Researcher: What is the target, and where is the site?

Modeller: It is an RsbT co-antagonist protein RsbRD N-terminal domain-containing protein from a Deltaproteobacteria bacterium. The site spans several helices and nearby loops. All structures and binding outcomes here are computed, with none measured at the bench.

Researcher: The target sequence is: MDLKERMLKSKGVILRSWYEHLLSTYPPETARFMKREPNQFANPVGHTIRRGMEAVLEGFLQGSGEDSISAPLDSIIRIRAVQSFTPSQAIAFVLHLKWILRDSLREDIMENRVSTAELETWDSRVDRIALLAFDIYMKCRETIYENRVNEVKNQSFRLLKRANLVVELPDTKIDPDPGNT

The starting design, a 74-residue minibinder, is: SQEEVIRLLPMADNPLTYIKVKYYLDEEPDKDYIRSLLRGIEEIYEQIKNDLTPEQRAKLESILYQARSIVRQL

Predicted complex (target, then binder):
Amino acid sequence: MDLKERMLKSKGVILRSWYEHLLSTYPPETARFMKREPNQFANPVGHTIRRGMEAVLEGFLQGSGEDSISAPLDSIIRIRAVQSFTPSQAIAFVLHLKWILRDSLREDIMENRVSTAELETWDSRVDRIALLAFDIYMKCRETIYENRVNEVKNQSFRLLKRANLVVELPDTKIDPDPGNT
Amino acid sequence: SQEEVIRLLPMADNPLTYIKVKYYLDEEPDKDYIRSLLRGIEEIYEQIKNDLTPEQRAKLESILYQARSIVRQL
């Protein structure tokens, strides 16, 4: 069985380890809820992250281009961008995939069934995905900041409009200008 | 009961996170879906509101305030 076929067969185990690593960046009670709640309407965050990581891992193992990885990666990073993670905190889980893959391949590496060149190729792919994740994170933060600026503008407009509606002339109205006689 | 509060309170933050994703980052936010997420948070509040400690109440009311603030912008 070649290496790609073995890794695809182990995808479930790799994904579980990778998802558990991502969850370790959350408080324990939050991680437990995200891991254990299967209802996507009660746990849209956990559902979205798990599906996104599965799609990224599938694309990585198949050798797919960045186009097929970008959308599922974006779905993960969007969540982490609104959760107040720093850039490094939000994307470090991507780099950890290098370690998970080596752990899955431990016996193959020890028995020289995986060349140094193959490992360097996989490391390079992970690095490119991490750089893509960084770009996605920064775009998400820019979009969030732009929308927060628009919220302030909208709130300022509403306050000005309410102030104009509250500023009314008294019932003792000033007579019309004599000029329109 | 406290058993209900312990179970349901952690559930309220997850939909708030997703409201933020949908509102801030979608090009065309699904307003009806965002409103449904808020209703889910409100249902949790109604179910446990009489059993909250002051600390638990502050946490859940902060979640509600944030979700309602977003929905007002829709």
């Amino acid at each position: 069985m070649d290496l790609k076929e073995r890794m695809l067969k182990s995808k479930g185990v790799i994904l579980r380890s990778w998802y558990e690593h991502l969850l370790s960046t959350y408080p324990p009670e939050t991680a437990r809820f995200m891991k254990r709640e299967p209802n996507q309407f009660a746990n849209p965050v956990g559902h979205t992250i798990r599906r996104g990581m599965e799609a990224v891992l599938e694309g990585f193992l198949q050798g797919s281009g960045e186009d097929s990885i970008s959308a599922p990666l974006d779905s993960i990073i969007r969540i982490r961008a609104v959760q107040s993670f720093t850039p490094s905190q939000a994307i470090a889980f991507v780099l950890h995939l290098k370690w998970i893959l080596r752990d899955s391949l431990r016996e193959d590496i020890m028995e020289n069934r995986v060349s140094t060149a193959e490992l360097e190729t996989w490391d390079s792919r992970v690095d490119r995905i991490a750089l893509l994740a960084f770009d996605i994170y920064m775009k998400c933060r820019e979009t969030i900041y732009e929308n927060r600026v628009n919220e302030v503008k909208n709130q300022s407009f509403r306050l000005l409009k309410r102030a104009n509606l509250v500023v009314e002339l008294p019932d003792t109205k000033i007579d019309p200008d004599p000029g329109n006689t | 009961s406290q058993e209900e509060v312990i179970r349901l309170l952690p559930m309220a933050d997850n939909p708030l996170t997703y409201i933020k994703v949908k509102y801030y980052l979608d090009e065309e936010p699904d307003k009806d879906y965002i409103r449904s997420l808020l209703r889910g948070i409100e249902e949790i509040y109604e179910q446990i509101k009489n059993d909250l400690t002051p600390e638990q109440r502050a946490k859940l009311e902060s979640i509600l305030y944030q979700a309602r603030s977003i929905v007002r912008q829709l």

Binder Tyr18, in helix 1, touches target Pro44 and hydrogen-bonds to Thr48. What does Y18W do?

Modeller: This candidate is a far better predicted binder and becomes the best design so far. Trp18 gives up the hydrogen bond but rests against target Pro44, Thr48 and Ile79, so its larger ring probably buries more nonpolar surface. Binder Lys59 also gains a salt bridge with target Glu29.

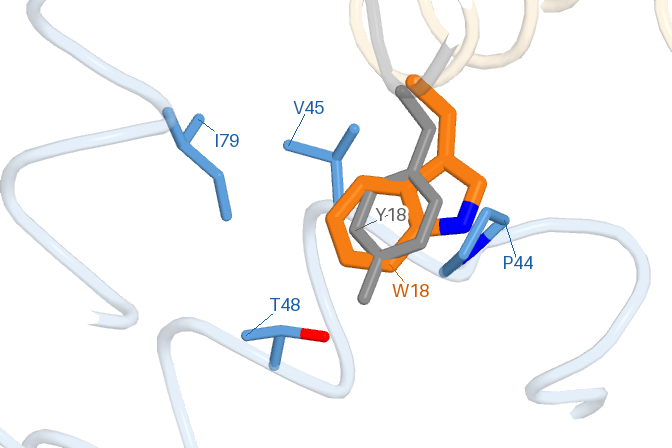
Y18W near target Pro44, Val45, Thr48 and Ile79, with the old side chain gray, the new one orange and target residues blue. Dashes in these pictures mark polar contacts in a single prediction; the text follows the consensus of the predictions, so the two can differ.

Researcher: Binder Met11, in the same helix, lies against target Phe33. What about M11W?

Modeller: It is a poorer predicted binder, so methionine stays. Trp11 reaches target Glu37 and Ala42 as well as Phe33, and binder Pro10 meets Phe33 too, but the rigid ring may fit less comfortably than a flexible chain.

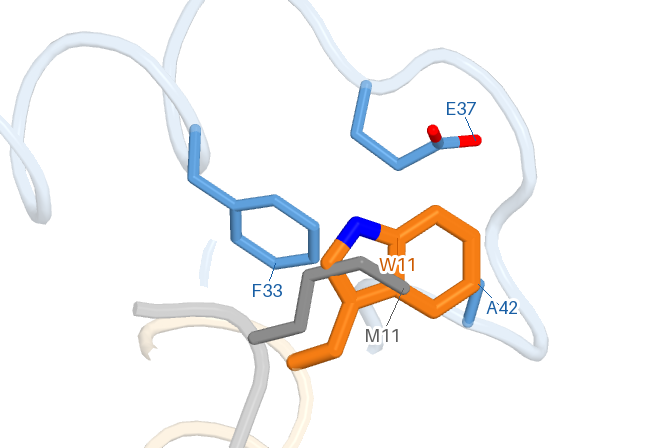
M11W beside target Phe33, Glu37 and Ala42.

Researcher: Binder Thr17 sits against target Val45 and Gln83. How does T17G fare?

Modeller: The result is a far poorer predicted binder, and threonine remains. Gly17 only grazes target Val82. Binder Asn14 loses its packing with target Asn43 and its hydrogen bond to the Val45 backbone, and the Lys59 bridge goes. Glycine likely leaves a gap and loosens the helix.

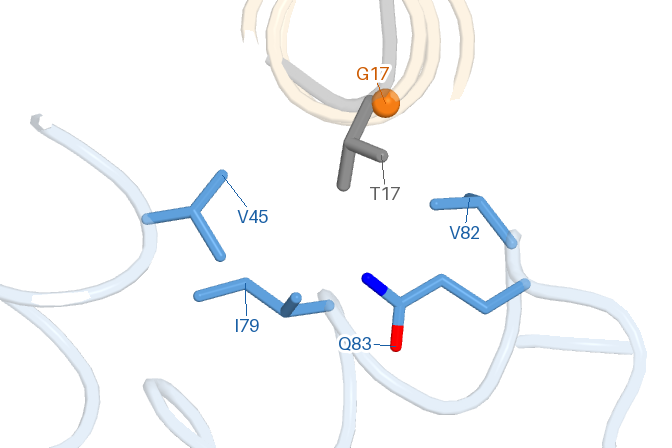
T17G with target Val45, Ile79, Val82 and Gln83.

Researcher: Binder Pro10, within helix 1, contacts target Glu29. And P10A?

Modeller: That gives a better predicted binder, now the best design so far. Ala10 still touches Glu29, and binder Ile6 joins it, though the Lys59 bridge is lost. Alanine restores the backbone NH that proline lacks, which probably steadies the helix.

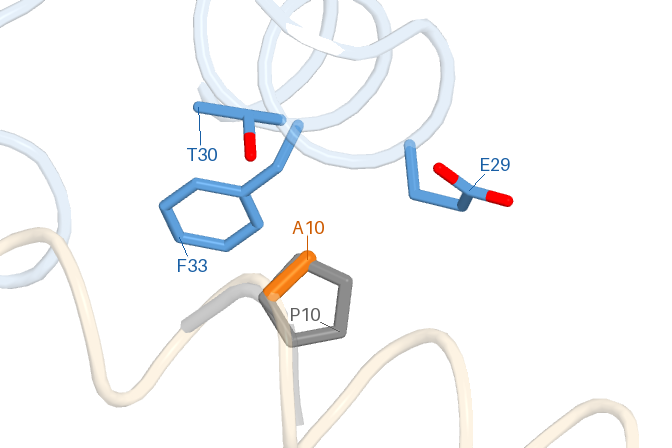
P10A near target Glu29, Thr30 and Phe33.

Researcher: Binder Leu37, in helix 2, makes no lasting contact with the target. What happens with L37I?

Modeller: Leucine stays, because this candidate is a poorer predicted binder. Ile37 is also off the interface, so contacts don't explain it. Its branching close to the backbone may suit the binder's fold less well.

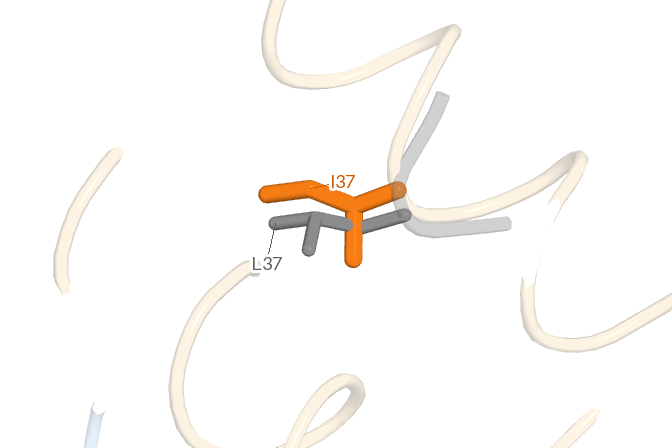
L37I, with no target residue close enough to draw.

Researcher: Binder Tyr23 touches and hydrogen-bonds to target Glu151. What does Y23F do?

Modeller: It is a comparable predicted binder and is not kept. Without the hydroxyl, Phe23 has no persistent target contact, suggesting that this bond contributes little.

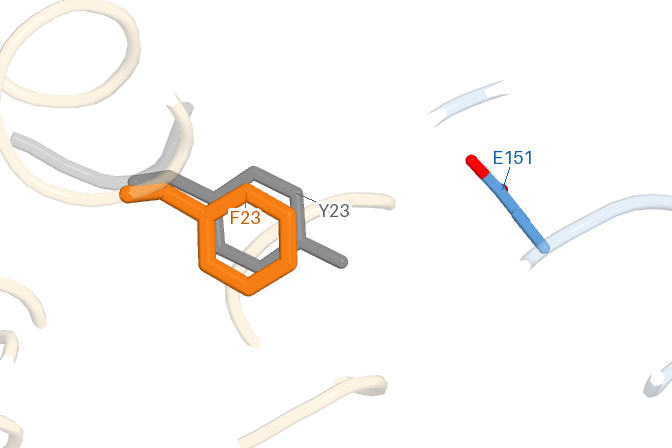
Y23F beside target Glu151.

Researcher: Binder Val21 nestles among target Arg78, Ile79 and Val82. How about V21L?

Modeller: Predicted binding hardly changes, so valine remains. Leu21 keeps Arg78 and Ile79 but loses Val82, and binder Asp26 loses its salt bridge to Arg78. Binder Thr17 gains a hydrogen bond to target Gln83, and Trp18 reaches target Val45. These shifts may cancel out.

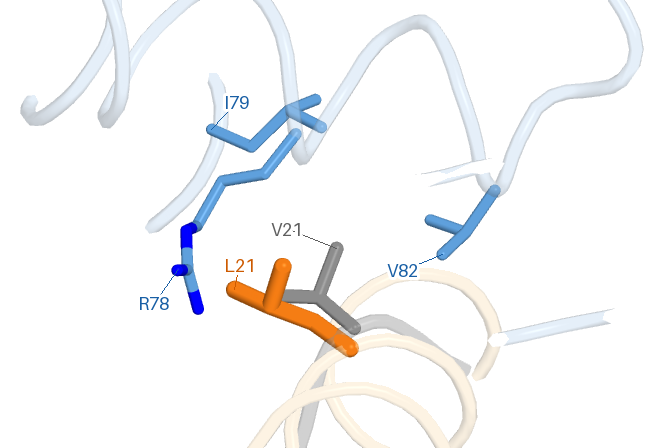
V21L among target Arg78, Ile79 and Val82.

Researcher: Binder Lys20 leans on target Val82. What comes of K20I?

Modeller: This one is a poorer predicted binder and is dropped. Ile20 still touches Val82, while binder Tyr24 trades target Ile144 for Glu151. Lysine's carbon chain may already supply the useful contact, with a charged tip better suited to water.

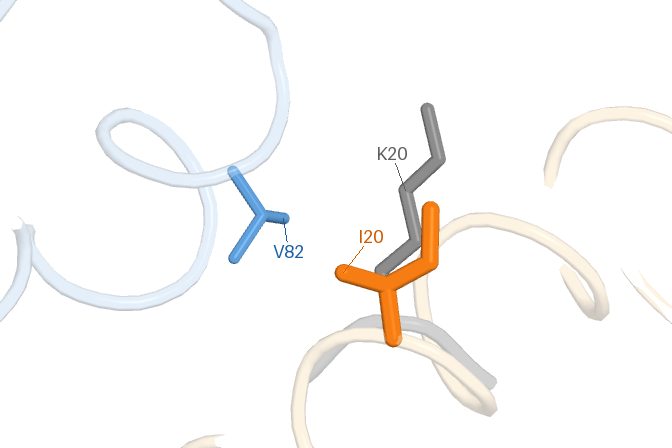
K20I next to target Val82.

Researcher: Binder Ile6, early in helix 1, touches target Glu29. And I6R?

Modeller: The candidate is a similar predicted binder, and isoleucine stays. Arg6 keeps the contact and adds a salt bridge to Glu29, but water may compete too well for these charges to leave a net gain.

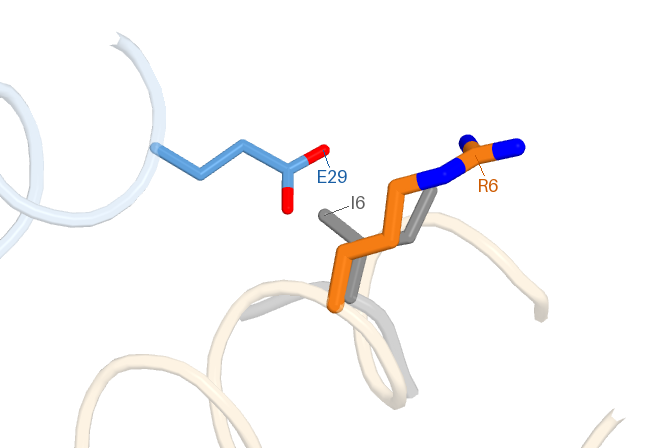
I6R beside target Glu29.

Researcher: Binder Ala10 also meets target Glu29. What does A10I do?

Modeller: It yields a poorer predicted binder, so alanine is retained. Ile10 touches target Thr30 and Phe33 as well as Glu29. Both isoleucine and proline favor helices less than alanine does, which may matter more here than extra contact.

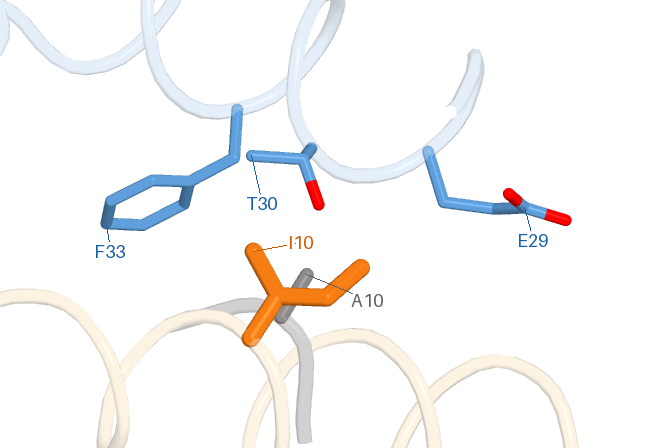
A10I near target Glu29, Thr30 and Phe33.

Researcher: Back at binder Thr17, against target Val45 and Gln83, what about T17R?

Modeller: This is a far poorer predicted binder and is set aside. Arg17 keeps both neighbors and binder Trp18 gains Val45, but binder Asn14 and Gln73 lose packing with target Asn43 and Glu151, respectively. Taken with glycine, this suggests a snug space that needs filling but cannot comfortably take a long, charged chain.

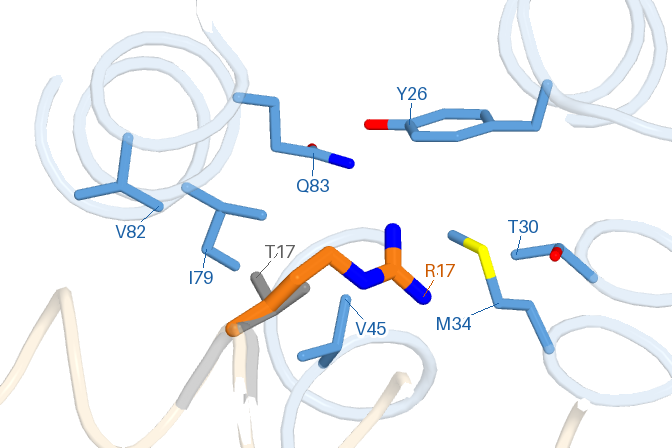
T17R with target Tyr26, Thr30, Met34, Val45, Ile79, Val82 and Gln83.

Researcher: Binder Gln2, at the start of helix 1, has no regular target partner. How does Q2E fare?

Modeller: It is neither a better nor a poorer predicted binder, and glutamine stays. Glu2 has no partner either, so its charge probably goes unnoticed by the target.

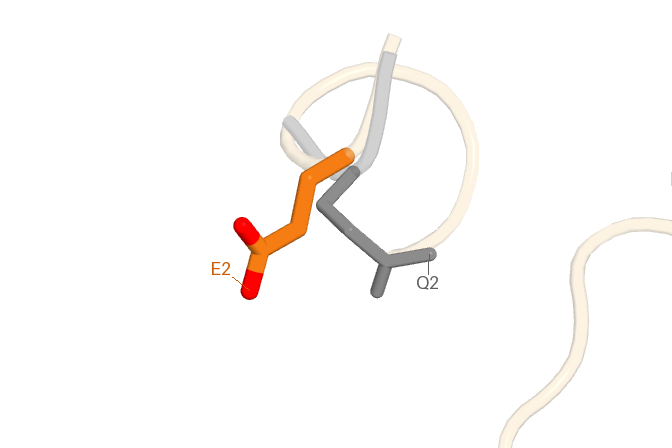
Q2E, with no target residue near enough to show.

Researcher: Binder Gln73, in helix 3, touches target Glu151. What happens with Q73F?

Modeller: Predicted binding stays about level, and the mutation is left out. Phe73 touches target Gln155 along with Glu151, but these polar neighbors likely offer an aromatic ring little.

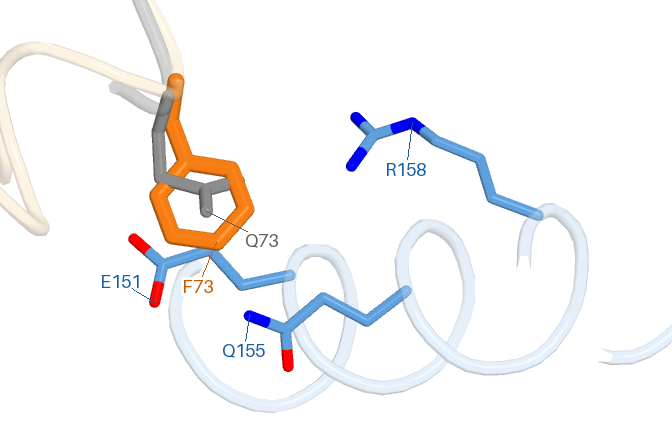
Q73F near target Glu151, Gln155 and Arg158.

Researcher: Binder Tyr24 rests against target Ile144, Asn147 and Arg148, with a backbone hydrogen bond to Asn147. And Y24F?

Modeller: It makes a roughly equal predicted binder, so tyrosine remains. Phe24 keeps only the Ile144 contact and the backbone bond, which suggests the hydroxyl is dispensable.

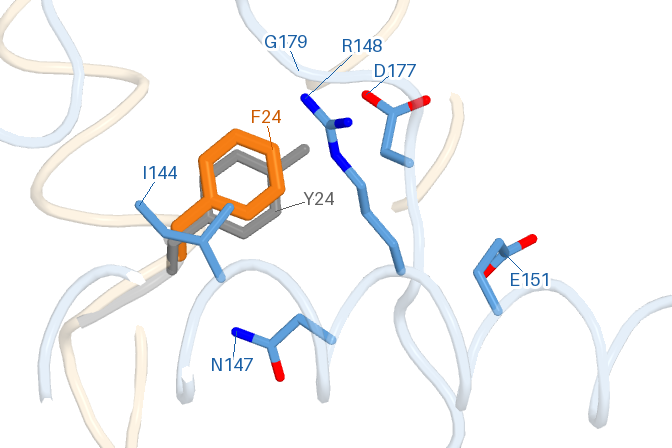
Y24F with target Ile144, Asn147, Arg148, Glu151, Asp177 and Gly179.

Researcher: Binder Asp13, in helix 1, just brushes target Thr30. What about D13L?

Modeller: The predicted binding is much the same, and aspartate stays. Leu13 also only skims Thr30, probably too lightly for its nonpolar surface to help.

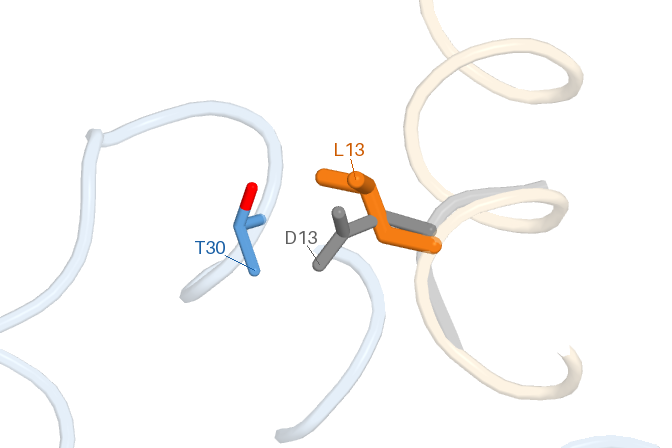
D13L beside target Thr30.

Researcher: Binder Pro15, in the middle of helix 1, makes no sustained target contact. What does P15L do?

Modeller: This candidate is a better predicted binder and is carried forward. Leu15 settles against target Pro44. Binder Arg7 gains contact with target Phe33 and a salt bridge to Glu37, while binder Ala10 shifts from Glu29 to Phe33. Both the new nonpolar contact and a more regular helix may contribute.

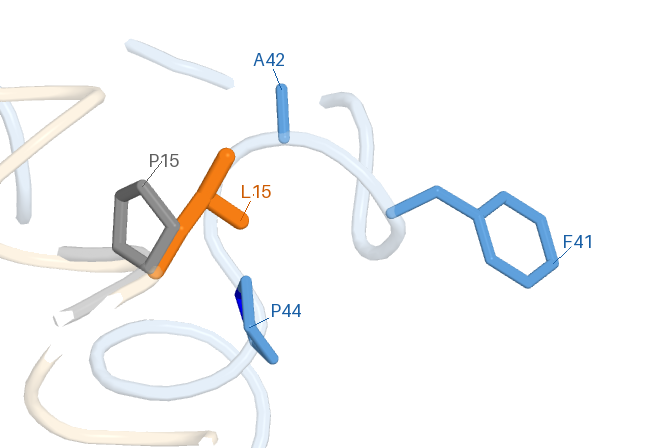
P15L near target Phe41, Ala42 and Pro44.

Researcher: Which design is best overall?

Modeller: The one combining Y18W, P10A and P15L. It is a far better predicted binder than the start, and its interface is modelled with confidence.

Its sequence is: SQEEVIRLLAMADNLLTWIKVKYYLDEEPDKDYIRSLLRGIEEIYEQIKNDLTPEQRAKLESILYQARSIVRQL

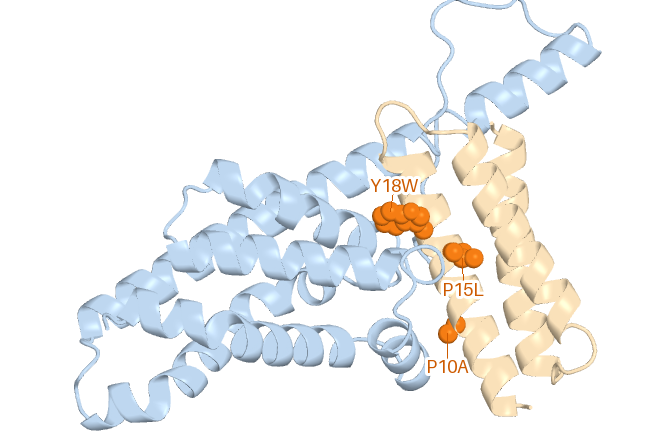
The final complex, with the target pale blue, the binder pale orange and side chains that differ from the start as orange spheres.

Researcher: So what does this target want from a binder?

Modeller: The predictions favor an interface carried by helix 1, with alanine at binder position 10 and leucine at 15 replacing prolines. They favor tryptophan at 18, against target Pro44, Thr48 and Ile79, and compact threonine at 17, against target Val45 and Gln83. Flexible Met11 suits target Phe33, Lys20 suits target Val82, and either valine or leucine serves at 21.

Binder Asn14 hydrogen-bonds to target Asn43 and the Val45 backbone, while binder Leu25 lies against target Arg78, Cys140, Thr143 and Ile144. Binder Arg7 and Asp26 form salt bridges with target Glu37 and Arg78. These binder positions are not varied, so their importance is inferred from structure alone.

The predictions argue most strongly against glycine or arginine at 17, and also against tryptophan at 11 and isoleucine at 10, 20 or 37. The mutations tried at 2, 6, 13, 23, 24 and 73 matter little, and an added contact alone does not promise a better predicted binder.